Antibody substitutions against a Bacillota heavy metal transporter

The target was a heavy metal transporter from Bacillota, or possibly one domain of it, and the binder was an antibody Fv. The site lay mostly on strands and loops, with a small contribution from a helix.

Target sequence: MKTYRCKMTGLDCAACASNLEHEIEKLDGVSDVSISFMTEKFAFSCEESQKEEVMKRIRKVVSKNEPDVEIEEV

Starting antibody: VH: EVQLVQSGAEVKKPGSSVKVSCKASGGSFSTAVNSWVRQAPGQGLEWMGAILPIFGAINYAQKFQGRVTITADESTSTAYMELSSLRSEDTAVYYCARLEKGEDGLQYWGQGTLVTVSS VL: NFMLTQPHSVSESPGKTVTISCTRSSGNIEKYGVQWYQQRPGSAPTTVIYEDNERPSGVPDRFSGSIDSSSNSASLTISGLKTEDEADYYCQSYDLSDDHLIFGGGTKLTVL

This is the structural model for those sequences.
């Protein structure tokens, strides 16, 4: 398990961030998810070997729930 | 370059309120997170809350919930912190500090405003 | 909420190296990032490290930051100590669930 930090922009409220957090947590192989809209932070944990597939699924969940949100991998 | 200039020192009686201003120049006021941090004499730094003006988003530390009000005036690029029901333990230097969009940490600090609460 | 624990004071001689620790009580410290602030007497704090190990422009490279995941802690290391480094140092991190900032208790660095 490895922790990844990203920049997440385009959210405009705490409730929106919390909802997106819960939706991402539903994905298999993803844990320890946190989103801060005020500081534009997104963090999650997954197995390093699965990171590319997990990131694809995360981007899909985000585009479905919050189409104006962008993720920048750091 | 971002600069933050705070209002002058104040002497207050217990039970009253104080409102400290923080005028910004440089950067983008509306998209920056404006935080308030206080420091009692001989003590450490204590975060009180923050405002992100573009969305009107405000967050308060639980310790100050109900006594603190943080506001912003975008037309003057000025943030305000008002603390009510003052007690002697509220004697502190009050700082405004700013996180610019896309950065991390409180990169810019005001000079501090001493508030003394005495009977 | 969580706490950031720092030693109350540290001291070391000019030219030597000091390390100031900052231990997070809960939550994975790698997840949130850590900032370090220097505060000289009578002055506002200034940032010396952000995002664990990044230096703002104008901060000497003898200031460095690191994370130790096994102890859930951050460290500020100051090499080549100078008398002007004598100050209070605060670590700071986030509680992303509440979107709050939390400071450590502060460390007084004395350069003898």
């Amino acid at each position: 398990m490895k922790t990844y930090r990203c920049k997440m922009t385009g959210l405009d409220c705490a409730a929106c961030a919390s909802n997106l957090e819960h939706e991402i947590e539903k994905l298999d192989g993803v844990s320890d998810v946190s989103i801060s809209f005020m500081t534009e932070k997104f963090a999650f944990s997954c197995e390093e070997s699965q990171k590319e597939e997990v990131m694809k699924r995360i981007r899909k969940v985000v585009s479905k729930n919050e189409p104006d949100v962008e993720i920048e991998e750091v | 370059e971002v600069q933050l200039v705070q209002s002058g020192a104040e002497v207050k009686k217990p039970g009253s309120s104080v409102k400290v201003s923080c005028k910004a120049s440089g950067g983008s006021f509306s998209t920056a997170v404006n935080s308030w941090v206080r420091q009692a004499p001989g003590q450490g730094l204590e975060w009180m809350g923050a405002i992100l003006p573009i969305f009107g988003a405000i967050n308060y530390a639980q310790k100050f919930q109900g006594r603190v009000t943080i506001t912003a005036d975008e037309s003057t690029s000025t943030a305000y912190m008002e603390l009510s029901s003052l007690r002697s333990e509220d004697t502190a230097v009050y700082y405004c500090a700013r996180l610019e969009k896309g950065e991390d940490g409180l990169q810019y600090w005001g000079q501090g405003t001493l508030v003394t609460v005495s009977s | 909420n969580f706490m950031l624990t720092q030693p109350h004071s540290v001291s070391e001689s000019p030219g030597k190296t000091v390390t100031i620790s900052c231990t997070r009580s809960s939550g994975n410290i790698e997840k949130y990032g850590v900032q370090w602030y220097q505060q000289r007497p009578g002055s506002a704090p200034t940032t010396v490290i952000y995002e664990d190990n990044e230096r703002p422009s104008g901060v000497p490279d003898r200031f460095s930051g690191s994370i130790d995941s096994s102890s859930n802690s951050a460290s500020l290391t100051i090499s080549g100590l100078k008398t002007e480094d004598e100050a209070d140092y605060y670590c700071q991190s986030y509680d992303l669930s509440d979107d709050h900032l939390i400071f450590g208790g502060g460390t007084k660095l004395t350069v003898l």

Numbering runs sequentially along each chain and follows no antibody scheme. The target site included a loop carrying Phe37, Met38 and Thr39, along with strands bearing Ser34, Ser36 and the charged Arg5, Glu40 and Lys41. Every structure, gain and loss described here was computed, not measured. Each mutant was made from and compared with the reference, the best design up to that point.

The first mutant changed light-chain aspartate 99 to asparagine and was a poorer predicted binder. Asp99 had hydrogen-bonded to target Ser36 and rested against Met38. The mutant could not be placed reliably on the target, but asparagine is so close to aspartate in shape that the charged carboxylate probably mattered.

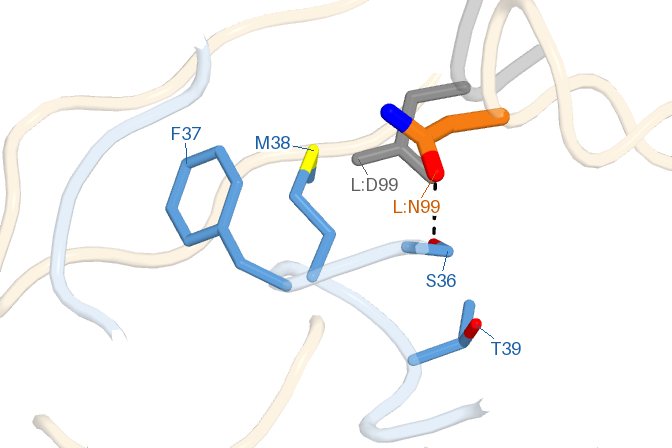
Light-chain aspartate 99 (gray) to asparagine (orange), with target Ser36, Phe37, Met38 and Thr39 in blue. Dashes in these pictures mark polar contacts in a single prediction; a bond that most other predictions lack is treated as absent in the text.

Changing light-chain lysine 31 to valine and glycine 33 to phenylalanine gave a large predicted gain. Lys31 had formed a salt bridge with target Asp32 and hydrogen bonds to its backbone and to Ser34, whereas valine only grazed the surface. Phe33, however, lay against target Arg5 and Val74, where glycine had offered almost nothing. Neighboring light-chain Tyr32 also gained contacts with target Arg5 and the Cys6 backbone. The added packing may have outweighed the lost polar bonds, though neither substitution was tested alone. This mutant became the reference.

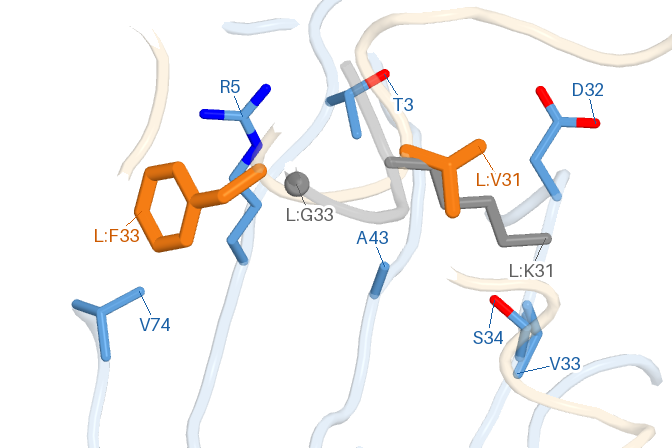
Light-chain lysine 31 to valine and glycine 33 to phenylalanine, with target Arg5, Asp32, Ser34 and Val74.

Heavy-chain aspartate 104 to arginine, paired with light-chain tyrosine 94 to leucine, produced a large predicted loss. Both original residues had engaged target Lys41, the aspartate through a salt bridge and the tyrosine through packing. No dependable model of the complex emerged. Arginine could have repelled the lysine, but removing the aromatic ring might have been enough by itself.

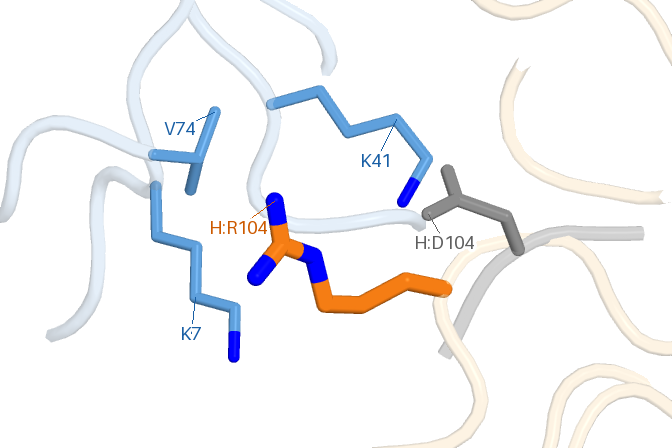
Heavy-chain aspartate 104 to arginine, overlaid on the reference pose, with target Lys7, Lys41 and Val74.

A mutant taking light-chain valine 31 back to lysine and leucine 96 to arginine was a much poorer predicted binder. Val31 had made only glancing contact, while Leu96 had sat against target Ser34, Ser36 and Lys41. The new contacts were uncertain. A positive charge beside that lysine is a plausible culprit, although the two substitutions could not be separated.

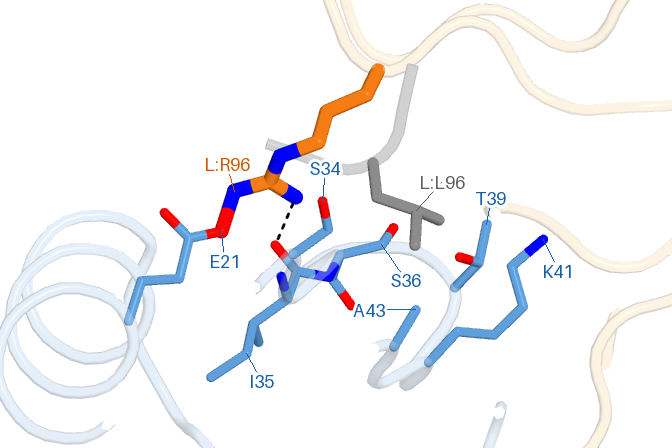
Light-chain leucine 96 to arginine, with target Ser34, Ser36 and Lys41.

Light-chain aspartate 52 to glutamine and tyrosine 94 to glutamine were together expected to reduce affinity sharply. Asp52 had formed a salt bridge with target Arg5, and its neutral replacement found no lasting partner. Gln94 exchanged the tyrosine's packing on target Lys41 for hydrogen bonds to Ser36 and Thr39. Those bonds, and a new salt bridge from light-chain Glu51 to target Lys41, apparently did not repay what was lost.

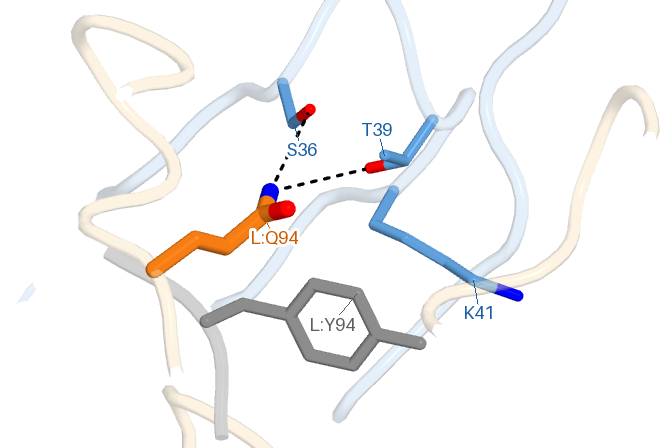
Light-chain tyrosine 94 to glutamine, with target Ser36, Thr39 and Lys41.

Combining heavy-chain aspartate 104 to lysine with light-chain leucine 96 to arginine brought a large predicted loss. The aspartate had paired with target Lys41 and the leucine had packed against it, so two of its partners now shared its positive charge. Repulsion would be a reasonable explanation, but there was no trustworthy structure to check it against.

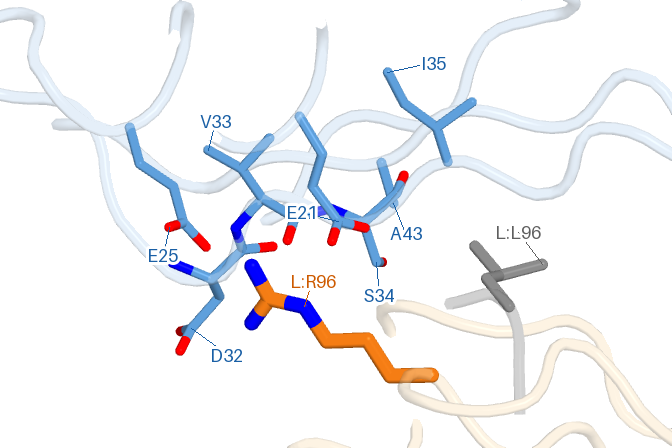
Light-chain leucine 96 to arginine, overlaid on the reference pose, with target Glu21, Asp32, Ser34 and Ile35.

Heavy-chain lysine 101 to arginine made a better predicted binder. Arginine kept the lysine's salt bridge with target Glu40, packed against that residue and added hydrogen bonds to the backbone of Phe37 and Met38. Its broad guanidinium group can donate hydrogen bonds in several directions, which probably let it hold the acid and the loop at once. The substitution was carried into the reference.

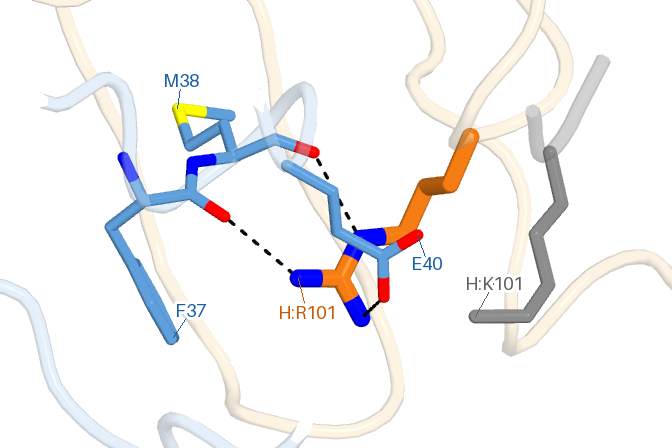
Heavy-chain lysine 101 to arginine, with target Phe37, Met38 and Glu40.

With light-chain tyrosine 32 changed to methionine and aspartate 99 to valine, the predicted loss was large. Met32 retained contact with target Lys41 but gave up the tyrosine's packing on Arg5 and its hydrogen bond to the Cys6 backbone. In the reference, light-chain Asp99 bonded to target Ser36 and the backbone of Phe37 and Met38. Valine touched Met38 and Thr39, but its side chain cannot form hydrogen bonds. Losing polar anchors at either position could have contributed.

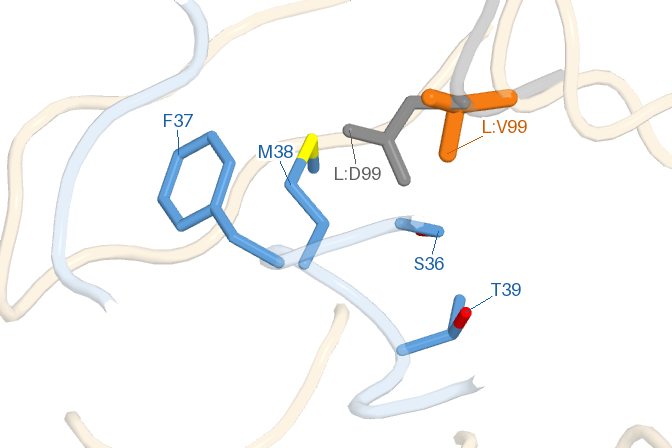
Light-chain aspartate 99 to valine, with target Ser36, Phe37, Met38 and Thr39.

Heavy-chain valine 33 to isoleucine, together with glycine 102 to aspartate, was expected to enhance affinity. The longer isoleucine kept contact with target Met38 and also reached Thr39. Asp102 had no consistent target contact, whereas glycine had made a backbone hydrogen bond with Thr39. Across the interface, light-chain Asn28, Glu30 and Val31 gained contacts while Tyr32 lost some. Fuller packing on the loop may have helped, but the credit could not be assigned. Both substitutions joined the reference.

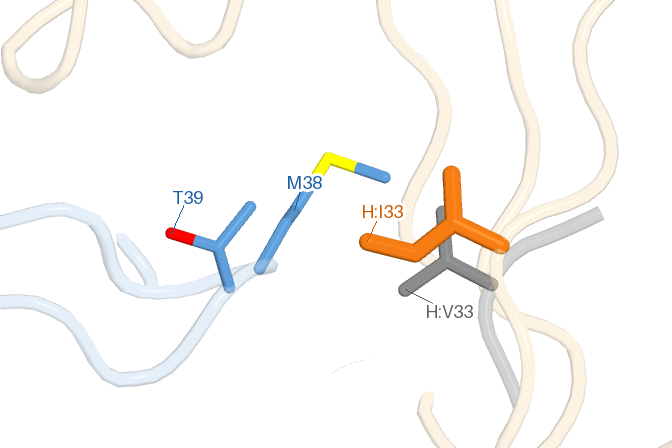
Heavy-chain valine 33 to isoleucine, with target Met38 and Thr39.

The mutant with light-chain tyrosine 94 to asparagine and aspartate 99 to phenylalanine was a far poorer predicted binder. Tyr94 by now rested on target Thr39, and the shorter asparagine made no stable contact. Phe99 lay against target Met38 and Thr39 without any of the aspartate's hydrogen bonds. This suggested that hydrophobic contact was a poor replacement for those bonds, though the missing tyrosine could also account for the result.

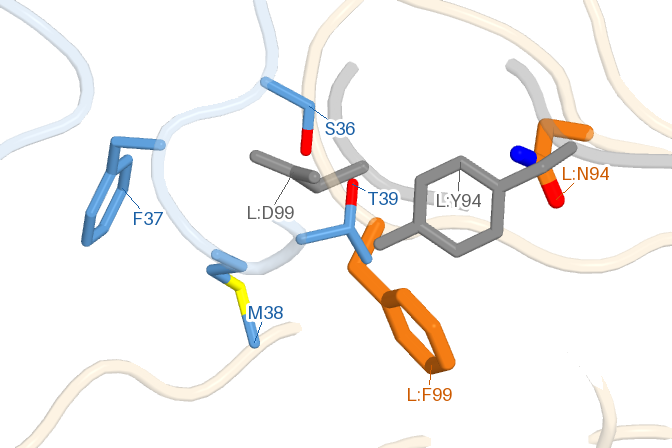
Light-chain tyrosine 94 to asparagine and aspartate 99 to phenylalanine, with target Ser36, Phe37, Met38 and Thr39.

Changing heavy-chain leucine 52 to tyrosine and arginine 101 to asparagine led to a large predicted loss. Leu52 had packed against target Met38, and Arg101 had held both the Met38 backbone and Glu40. The mutant's position on the target was unresolved. A short, neutral asparagine could not preserve the salt bridge, and the bulkier tyrosine may have added to the cost.

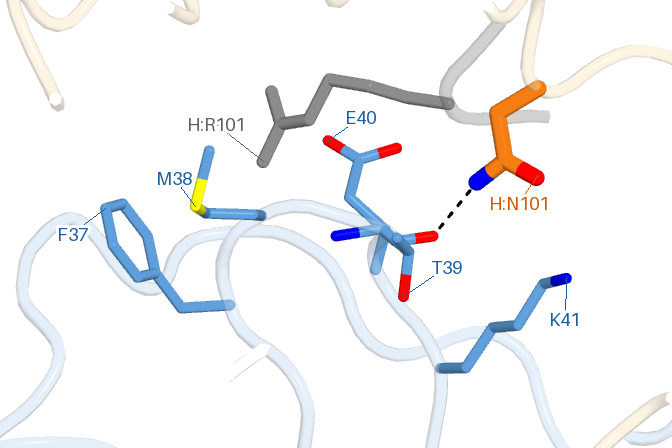
Heavy-chain arginine 101 to asparagine, with target Phe37, Met38, Thr39, Glu40 and Lys41.

Heavy-chain leucine 52 to tyrosine, this time with phenylalanine 55 to valine, gave a poorer predicted binder. Tyr52 touched target Thr39 as well as Met38, while Val55 kept Phe37 and exchanged Asp12 for Met38. Meanwhile heavy-chain Ile33 lost its packing on the loop, and heavy-chain Arg101 lost its bond to the loop's backbone. The new contacts seem to have come at the expense of a better existing fit.

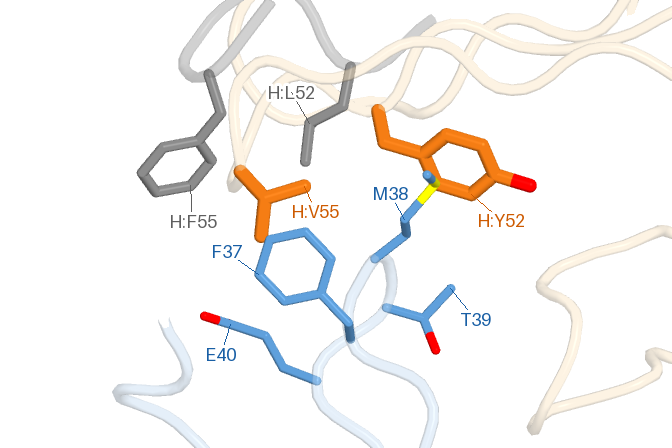
Heavy-chain leucine 52 to tyrosine and phenylalanine 55 to valine, with the reference overlaid on the mutant pose beside target Phe37, Met38, Thr39 and Glu40.

Light-chain tyrosine 94 to proline was expected to reduce affinity greatly. Proline did not maintain the contact with target Thr39, and nearby light-chain Asp99 lost its hydrogen bonds to the backbone of target Phe37 and Met38. Removing the large side chain while constraining the backbone may have reshaped this antibody loop.

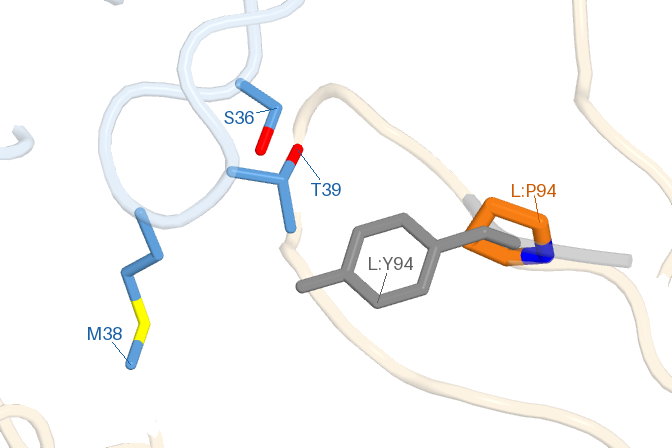
Light-chain tyrosine 94 to proline, with target Ser36, Met38 and Thr39.

On its own, light-chain tyrosine 94 to leucine caused a large predicted loss. Leucine still packed against target Thr39, so that contact did not explain the result. Hydrogen bonds disappeared elsewhere, from light-chain Asn28, Ser97 and Asp99 to target Asp32, Glu21 and the Phe37 backbone, respectively. The tyrosine may therefore have helped position its neighbors, a role consistent with the predicted losses in every mutant that replaced it.

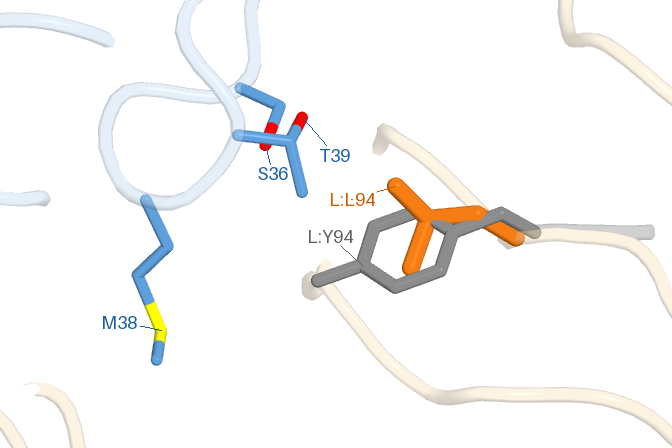
Light-chain tyrosine 94 to leucine, with target Ser36, Met38 and Thr39.

Heavy-chain alanine 57 to aspartate yielded a much poorer predicted binder. Alanine had only brushed target Phe37 and Met38, and the mutant could not be modelled on the target with confidence. A larger, charged group was probably hard to accommodate beside those two hydrophobic side chains.

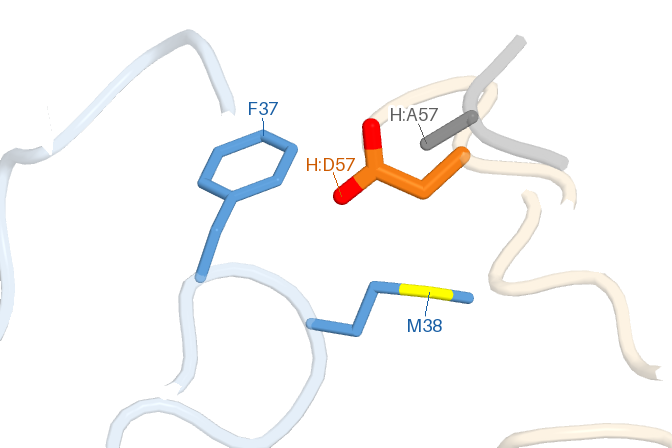
Heavy-chain alanine 57 to aspartate, overlaid on the reference pose, with target Phe37 and Met38.

The best design overall combined light-chain lysine 31 to valine and glycine 33 to phenylalanine with heavy-chain valine 33 to isoleucine, lysine 101 to arginine and glycine 102 to aspartate. It was a far better predicted binder than the starting antibody, and its interface was modelled with confidence.

Final antibody: VH: EVQLVQSGAEVKKPGSSVKVSCKASGGSFSTAINSWVRQAPGQGLEWMGAILPIFGAINYAQKFQGRVTITADESTSTAYMELSSLRSEDTAVYYCARLERDEDGLQYWGQGTLVTVSS VL: NFMLTQPHSVSESPGKTVTISCTRSSGNIEVYFVQWYQQRPGSAPTTVIYEDNERPSGVPDRFSGSIDSSSNSASLTISGLKTEDEADYYCQSYDLSDDHLIFGGGTKLTVL

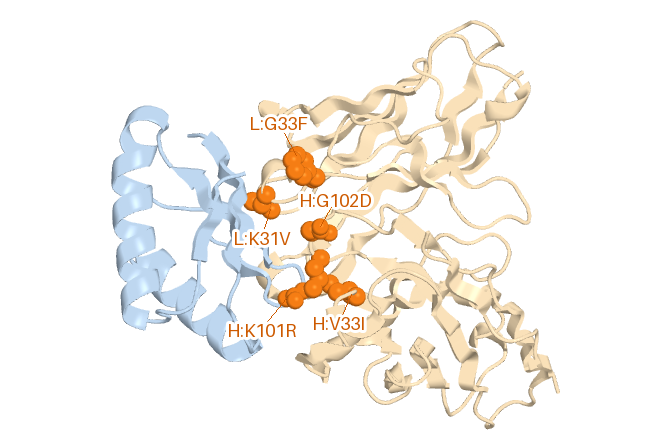
The whole final complex, with the target in pale blue, the antibody in pale orange and side chains that differ from the start as orange spheres.

The predictions favored a binder that held the target stretch from Ser36 to Glu40 by both packing and hydrogen bonds. Hydrophobic heavy-chain Ile33, Leu52 and Phe55 covered target Phe37, Met38 and Thr39, with a small alanine alongside at heavy-chain 57. Light-chain Asp99 bonded to target Ser36 and the loop backbone, while heavy-chain Arg101 linked that backbone to target Glu40. Single substitutions gave the clearest support to that alanine, aspartate and arginine, and to tyrosine at light-chain 94.

Around this core, the favored design met target Arg5 with an aromatic ring at light-chain 33, kept a compact valine at light-chain 31, and flanked target Lys41 with heavy-chain Asp104 and light-chain Tyr32 and Leu96. These preferences, like that for aspartate at light-chain 52, came from paired substitutions and were less certain. The predictions argued against placing positive charge near target Lys41, putting an acid at heavy-chain 57, trading the light-chain Asp99 carboxylate for a neutral group, or shrinking light-chain Tyr94, even when its replacement still touched the target.